An arginine on a loop of the target, a CBS domain-containing protein from Gemmatimonadota, lies against all three binding loops (CDRs) of the starting nanobody.

Target sequence: MKVADLMKTDLAVVNEDISLKDAIIQLADARVRGVPVVDRRGRLVGVLSASDVVQATAEQSSTGERGEVFEEMPVRDLMSTPPQTIGPDEDVRRAAQQMLTLDVHRLFVVSTDELLGVISQSDLVRAVAKGSL

Starting nanobody: QVQLQESGGGLVQAGGSLRLSCTASGRTFSIAYMGWFRQAPGKEREFVATVNWYDGSTDYADSVKGRFTISRDNAKNTVYLQMNSLKPEDTAVYYCAALPYWTENLNEGLLYWGQGTQVTVSS

The predicted pose of the binder on its target:
């Protein structure tokens, strides 16, 4: 079974130049732990998580730096890099192994820099439960 | 929700110039970038140039830097690609593309695409 057979494409995406203010809205609406971030060429470059926002908010409060610019800060300045990825033609067991090795719950599926989807631990568990693995 | 219409392709001799245009309609306020990709026969589609919809900043593929200029006309919702010093290796179908600030899911597509316009550069 290939990663592409199991991946999900119901995945919200933001551009790296979106403001933090607008990205928080998208993160909240999508009800996800993090939203993938693409550059001006459409290439996957990072992930913005709720943890990234919380950390940045705490740092702003503790430093007393320019609060007026924080909400307008582009996501590329706060996002986590590099994103954790796998190819669409890789075996799903490879995805499981990589999630364990990296201690992550999901991998973004990328081919030649193009974001195709996401595969998660839940997707793997569901495939086992169905007898597909 | 964004429609793109391209024009300006054609046949030109090496060293010549062409100007491509792309007009956007629909929900154009959601666009972060507009630009151009190209695809030569038997090759993958590649990035050419992009412009930020609001601040006008540009980015170019290394292969076209100094020869191609992307620009924008806010009043017409149009981007232009001025292609100078054309080489045979610039022969491709050129696609206008628009990249929104966000996409709700990948099933709707990450970018909006035009139909493509052929550019052929003869020696």
């Amino acid at each position: 079974m290939k990663v592409a057979d199991l991946m999900k494409t119901d995945l919200a995406v933001v551009n790296e130049d979106i403001s933090l203010k607008d990205a928080i809205i998208q993160l909240a609406d999508a009800r996800v732990r993090g939203v993938p971030v693409v550059d001006r060429r459409g290439r996957l470059v990072g992930v913005l998580s709720a943890s990234d926002v919380v950390q940045a908010t705490a740092e702003q409060s503790s430093t007393g730096e320019r609060g007026e610019v924080f909400e307008e800060m582009p996501v590329r300045d706060l996002m986590s890099t590099p994103p954790q990825t796998i190819g669409p033609d890789e075996d799903v067991r490879r995805a499981a192994q990589q999630m364990l090795t990296l201690d992550v719950h999901r991998l973004f599926v990328v081919s030649t820099d193009e974001l195709l989807g996401v595969i998660s631990q839940s997707d793997l568990v569901r495939a086992v439960a169905k007898g597909s693995l | 929700q964004v429609q793109l219409q391209e024009s300006g392709g054609g046949l030109v001799q090496a060293g010549g110039s062409l100007r491509l245009s792309c007009t956007a309609s629909g929900r154009t306020f959601s666009i972060a970038y507009m630009g151009w990709f190209r695809q030569a026969p038997g090759k993958e589609r590649e990035f050419v140039a992009t412009v930020n919809w609001y601040d006008g900043s540009t980015d170019y593929a290394d292969s076209v830097k100094g020869r191609f200029t992307i620009s924008r006309d806010n009043a017409k919702n149009t981007v232009y690609l001025q292609m100078n010093s054309l080489k045979p290796e610039d022969t491709a179908v050129y696609y206008c593309a628009a990249l929104p600030y966000w996409t709700e899911n990948l099933n709707e597509g990450l970018l909006y695409w035009g139909q493509g316009t052929q550019v052929t550069v003869s020696s």

Nothing here is measured in a lab: every structure and outcome is computed. Numbering is sequential along each chain, with no antibody scheme.

That arginine is the target's Arg40, and the binder's Tyr33, Thr50, Asp59 and Leu99 surround it. Nearby, the binder's CDR3 runs along the target from Thr9 to Asn15, forming backbone hydrogen bonds. Each design below is made from, and compared with, the working design, meaning the best so far.

A first look at p.Trp102Leu + p.Thr103Leu suggests a large loss in predicted binding. In the starting CDR3, Trp102 rests against the target's Val14 and Gln26, while Thr103 makes a backbone hydrogen bond with target Val13. The variant cannot be placed reliably, so its contacts are unknown. Leucine covers less surface than tryptophan, which may matter, but either replacement could be responsible. The start remains the working design.

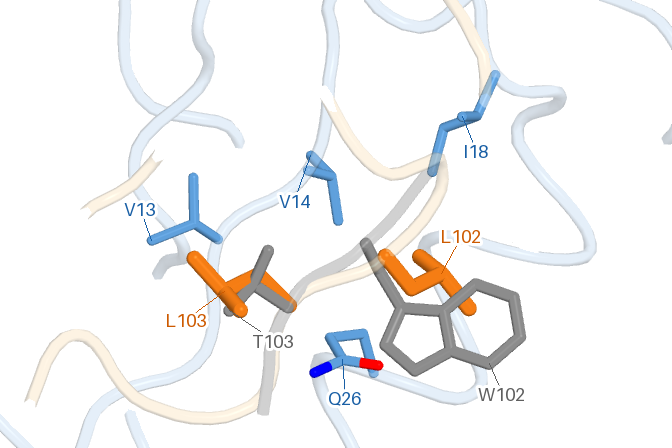
Close-up of p.Trp102Leu + p.Thr103Leu, with old side chains gray, new ones orange, and target Val13, Val14, Ile18 and Gln26 blue. Here and below, any dashes link polar atoms that lie close in one sampled model; some don't hold up in repeat predictions, and the text doesn't count them.

With p.Tyr101Asp + p.Trp102Val, predicted binding suffers badly. The binder's Tyr101 lies against target Ile18, its backbone bonded to target Asn15. Removing adjacent aromatic rings plausibly strips away nonpolar contact, and the new aspartate could be repelled by target Asp17. No dependable complex emerges to confirm this, and the pair is dropped.

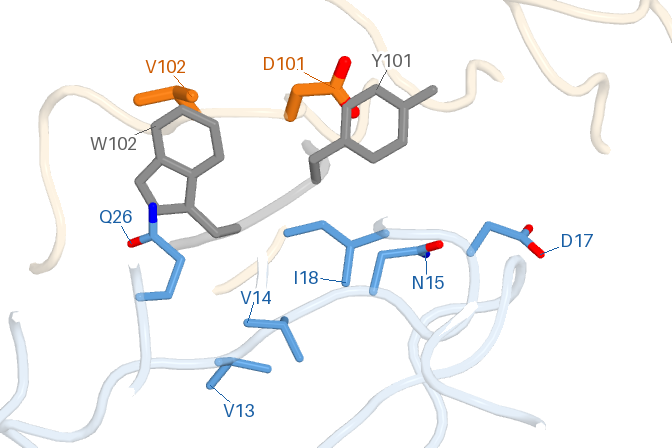
The p.Tyr101Asp + p.Trp102Val variant, overlaid on the earlier pose near target Asn15, Asp17, Ile18 and Gln26.

Next, p.Pro100Gly + p.Leu111Phe is expected to strengthen the complex greatly. Both sit in CDR3. Leu111 has no consistent partner, whereas Phe111 reaches the target's Arg41 and Gly42, and a flat ring suits both an arginine side chain and the exposed backbone of a glycine. Position 100 only grazes target Asn15 before and after, though glycine may let the loop relax.

Elsewhere, the binder's Ser57 gains a hydrogen bond to target Arg40, and its Asn107 gains a backbone bond to target Thr9, which binder Leu106 no longer touches. The new ring is a tempting explanation, but neither replacement is tested alone. This becomes the working design.

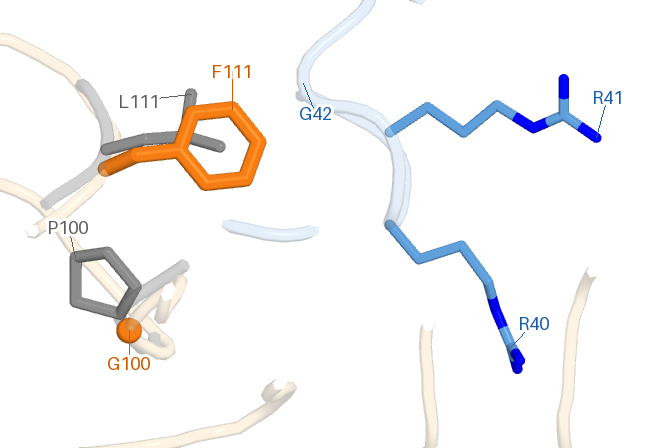
Close-up of p.Pro100Gly + p.Leu111Phe with target Arg40, Arg41 and Gly42.

At a glance, p.Asp59Trp + p.Tyr101Lys seems to hurt predicted binding severely. Asp59, in CDR2, touches target Arg40 and forms a salt bridge with Arg41, which a neutral tryptophan cannot do. Tyr101 now contacts target Asp17 as well as Ile18. Lysine might pair with that aspartate, yet the variant has no credible pose and is set aside.

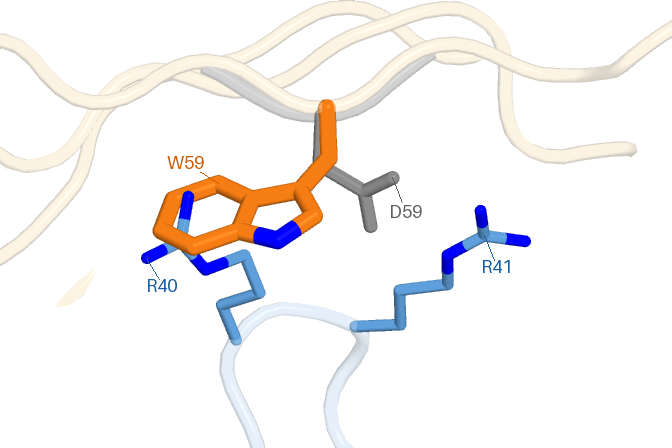
The p.Asp59Trp replacement, overlaid on the earlier pose beside target Arg40 and Arg41.

As for p.Tyr33Lys + p.Leu110Lys, computed binding falls sharply, and the binder's position becomes uncertain. Tyr33, in CDR1, sits against the target's Asn15, Asp17 and Arg40 and hydrogen-bonds to Asp17. Leu110, in CDR3, covers target Val13 and Gly42. One lysine would bring positive charge close to Arg40 and the other would put it on a nonpolar patch, both probably costly. The working design stays.

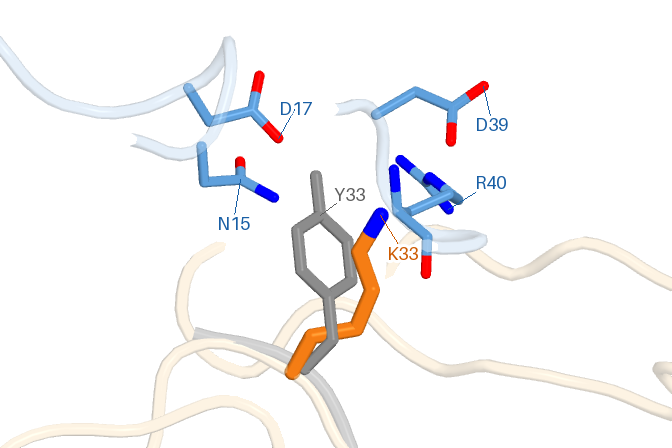
The p.Tyr33Lys replacement, overlaid on the earlier pose among target Asn15, Asp17, Asp39 and Arg40.

Note that p.Tyr33Arg + p.Leu110Phe is expected to weaken the complex considerably. Arginine could in principle bond to target Asp17 as Tyr33 does, but it would also face the like charge of Arg40. Phenylalanine keeps position 110 hydrophobic, though it may fit poorly against target Val13. Without a trustworthy pose these remain guesses, and neither is kept.

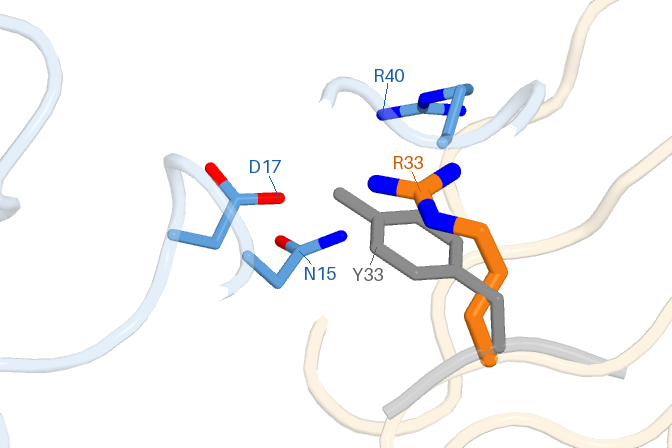
The p.Tyr33Arg replacement, overlaid on the earlier pose with target Asn15, Asp17 and Arg40.

A quick pass on p.Tyr101Phe + p.Leu110Ile shows a steep drop in predicted binding. Both are conservative: one removes a hydroxyl from the ring beside target Asp17 and Ile18, and the other moves a branch in the side chain over target Val13. The old contacts do not explain why no convincing complex forms, since Tyr101's hydrogen bond uses its backbone. Exact shape may matter at either position, and the pair is discarded.

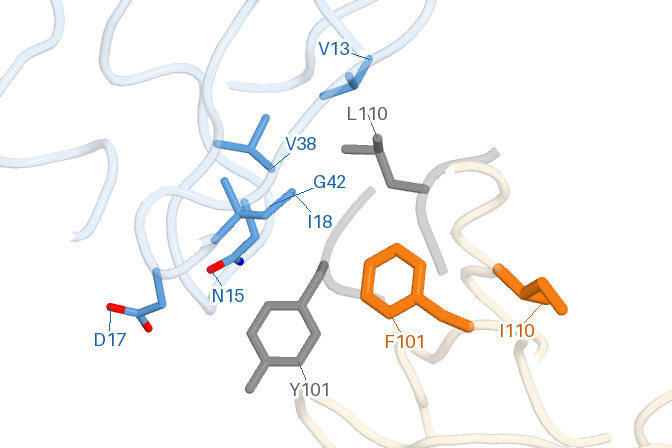
The p.Tyr101Phe + p.Leu110Ile variant, overlaid on the earlier pose near target Val13, Asp17, Ile18 and Gly42.

On the matter of p.Tyr33Asp + p.Leu106Met, modelled binding suffers heavily. The binder's Leu106 nestles among the target's Leu11, Val13, Leu115 and Leu116, with a backbone bond to Leu11. Methionine is also hydrophobic, but longer and more flexible. Aspartate at 33 gives up the ring and would sit near the negative target Asp17. The pose is unresolved, so the fault cannot be assigned, and the working design stands.

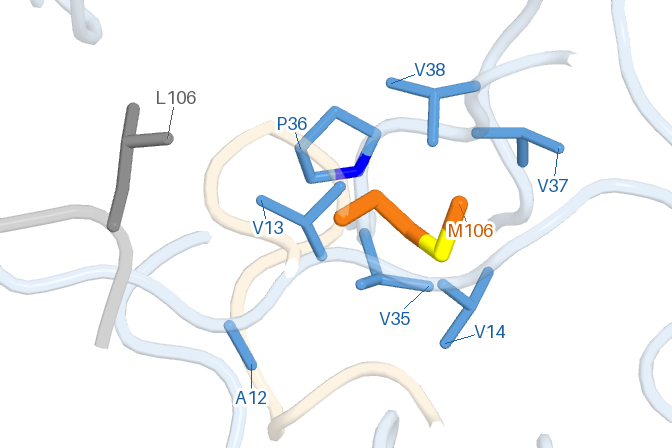
The p.Leu106Met replacement, overlaid on the earlier pose by target Ala12, Val13, Val14 and Val35 to Val38.

The pair p.Asp59Trp + p.Leu99Gly is expected to leave a much weaker complex, with no settled pose. Both original residues flank target Arg40. Glycine removes the CDR3 side chain that supports it, and tryptophan again forfeits the salt bridge to Arg41. Two such results with Trp59 cast suspicion on it, although each includes another change. Asp59 and Leu99 stay.

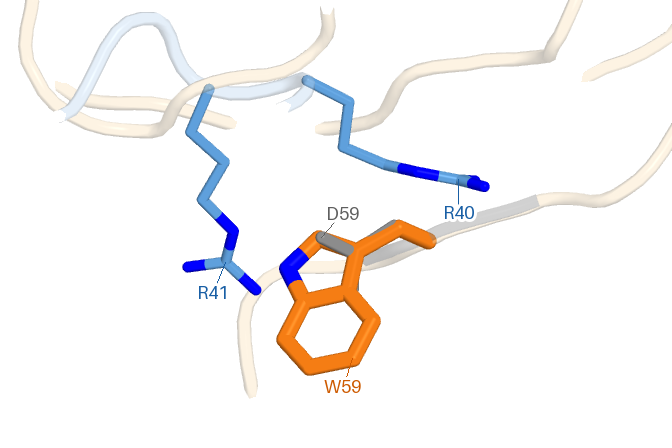
The p.Asp59Trp replacement, overlaid on the earlier pose next to target Arg40 and Arg41.

On inspection, p.Tyr33Leu + p.Asn107Gln seems very harmful to predicted binding. Leucine offers nonpolar surface but cannot reproduce Tyr33's hydrogen bond to target Asp17. Asn107, in CDR3, holds target Thr9 through backbone and side-chain hydrogen bonds, and glutamine's extra carbon may carry the amide too far. The variant finds no reliable position and is not carried forward.

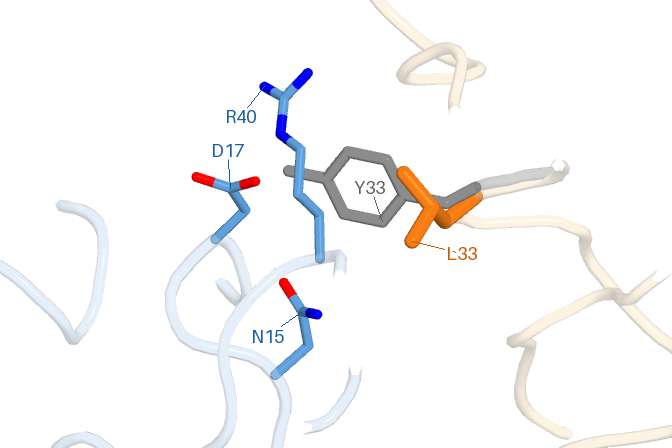
The p.Tyr33Leu replacement, overlaid on the earlier pose facing target Asn15, Asp17 and Arg40.

Turning to p.Trp102Thr + p.Asn107Arg, predicted binding declines steeply. In the working design, Trp102 spans the target's Val14, Ile18 and Gln26, a surface that threonine is probably too small to cover. Arginine is much longer than the asparagine fitted against target Thr9. The new contacts cannot be established, and both replacements are left behind.

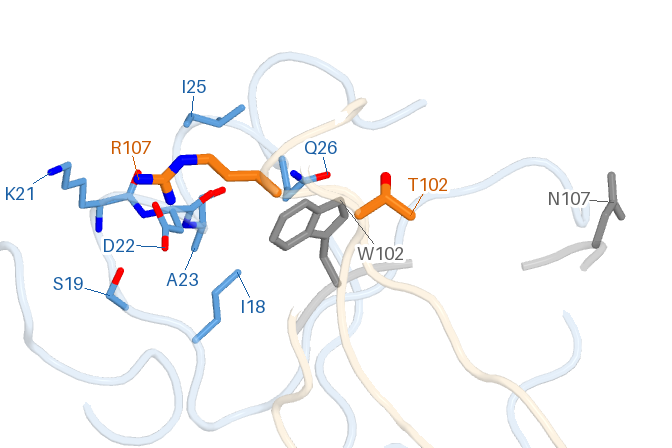
The p.Trp102Thr + p.Asn107Arg variant, overlaid on the earlier pose with target Ile18, Asp22, Ile25 and Gln26.

Note that p.Tyr33Gln + p.Thr103Asp is expected to weaken the complex markedly, leaving its arrangement in doubt. Glutamine can donate a hydrogen bond but lacks Tyr33's broad face against target Asn15 and Arg40. Aspartate at 103 would put a charge beside the nonpolar target Val13, where Thr103 pairs backbones. Either could be the cause, and the working design is retained.

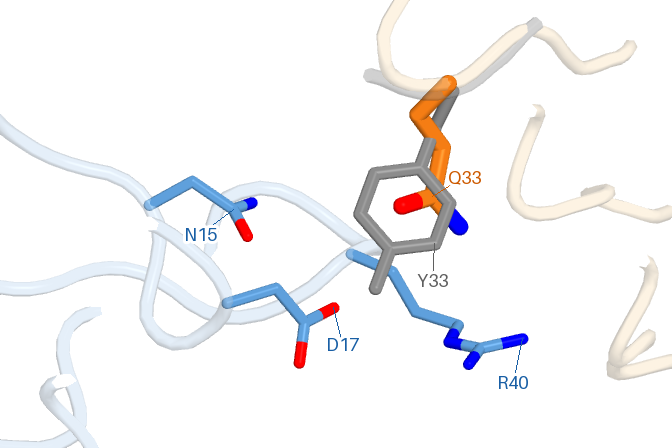
The p.Tyr33Gln replacement, overlaid on the earlier pose alongside target Asn15, Asp17 and Arg40.

A look at p.Gly100Leu + p.Thr103Val suggests about the same predicted binding. Leu100, like glycine, only brushes target Asn15. Val103 has nearly threonine's shape, keeps the backbone bond to target Val13 and adds nonpolar contact with it. Unless the two effects cancel, neither glycine at 100 nor the hydroxyl at 103 appears essential. Gly100 and Thr103 remain in the working design.

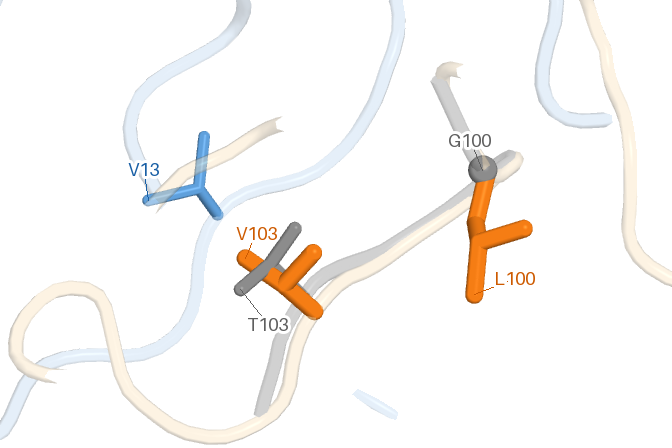
Close-up of p.Gly100Leu + p.Thr103Val with target Val13.

With p.Trp102Phe + p.Glu104Tyr, predicted binding improves. Phe102 keeps the contacts with target Val14 and Gln26 while giving up Ile18, so a smaller aromatic ring seems sufficient. Glu104, also in CDR3, only skims target Leu11 and Ala12, and Tyr104 does likewise while just reaching Gln26. These modest shifts do not clearly explain the gain or show which replacement supplies it. This becomes the working design.

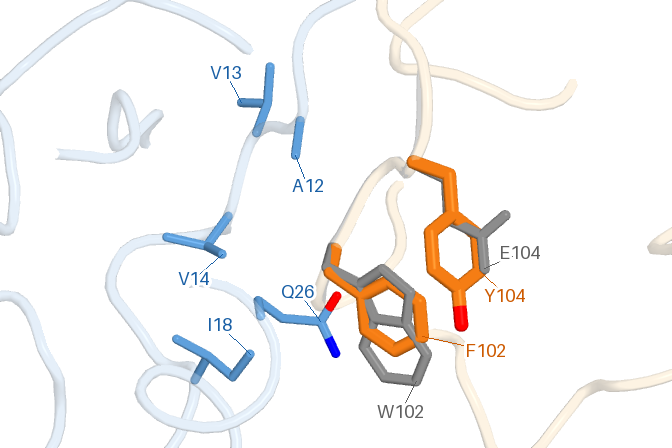
Close-up of p.Trp102Phe + p.Glu104Tyr with target Ala12, Val13, Val14, Ile18 and Gln26.

The combination p.Phe102Leu + p.Thr103Ser is expected to weaken the complex. Leu102 still touches target Gln26 but loses Val14, while Ser103 keeps the backbone bond to Val13. The binder's Tyr104 gains hydrogen bonds to target Leu11 and Gln26 and contact with Ala12. Further along, however, binder Asn105 leaves target Asp10, and Leu106 and Asn107 lose their backbone bonds to target Leu11 and Thr9. The smaller side chains may let CDR3 shift, at a net cost. The pair is not kept.

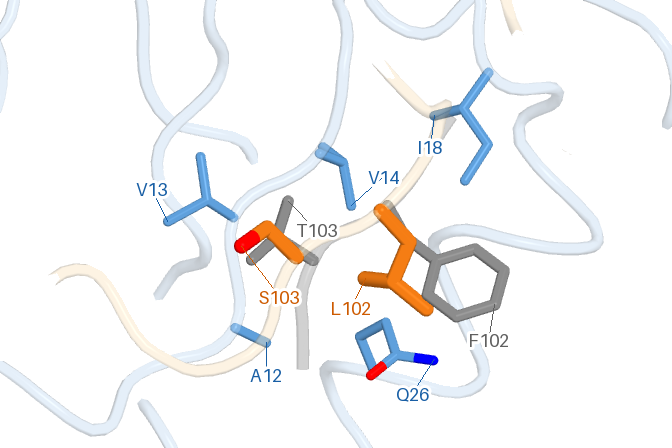
Close-up of p.Phe102Leu + p.Thr103Ser with target Ala12, Val13, Val14, Ile18 and Gln26.

The best design overall therefore carries p.Pro100Gly + p.Trp102Phe + p.Glu104Tyr + p.Leu111Phe. It is predicted to bind far better than the start, and its modelled interface is moderately confident.

Final nanobody: QVQLQESGGGLVQAGGSLRLSCTASGRTFSIAYMGWFRQAPGKEREFVATVNWYDGSTDYADSVKGRFTISRDNAKNTVYLQMNSLKPEDTAVYYCAALGYFTYNLNEGLFYWGQGTQVTVSS

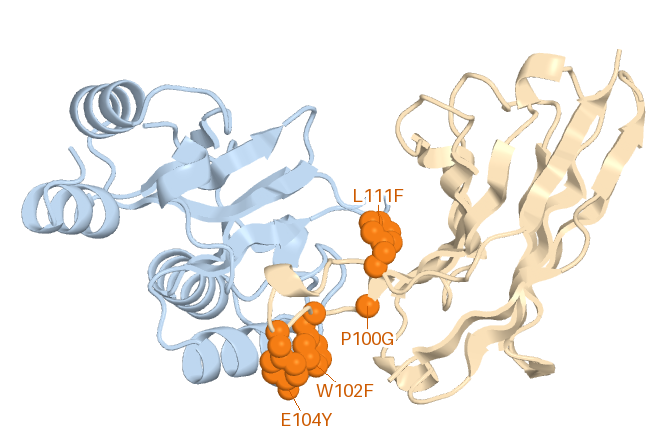
The whole final complex, with the target pale blue, the binder pale orange and side chains that differ from the start as orange spheres.

Because every design changes two residues, what this target wants can only be inferred. Around the target's Arg40 and Arg41, the predictions favor a binder with Tyr33 bonding to target Asp17, an acidic side chain at 59, leucine at 99 and an aromatic ring at 111. Along the target's stretch from Thr9 to Asn15, they favor a CDR3 that preserves its backbone pairing, with tyrosine at 101, an aromatic at 102, threonine or valine at 103, asparagine at 107, and leucines at 106 and 110 against the nonpolar patch around target Val13. Phe102 together with Tyr104 is preferred, and position 100 appears tolerant.

The predictions argue against replacing the binder's Tyr33, trading Asp59 for a bulky neutral residue, removing the ring at 102, or adding charge beside target Val13. Even conservative replacements among binder positions 101, 106, 107 and 110 deserve caution.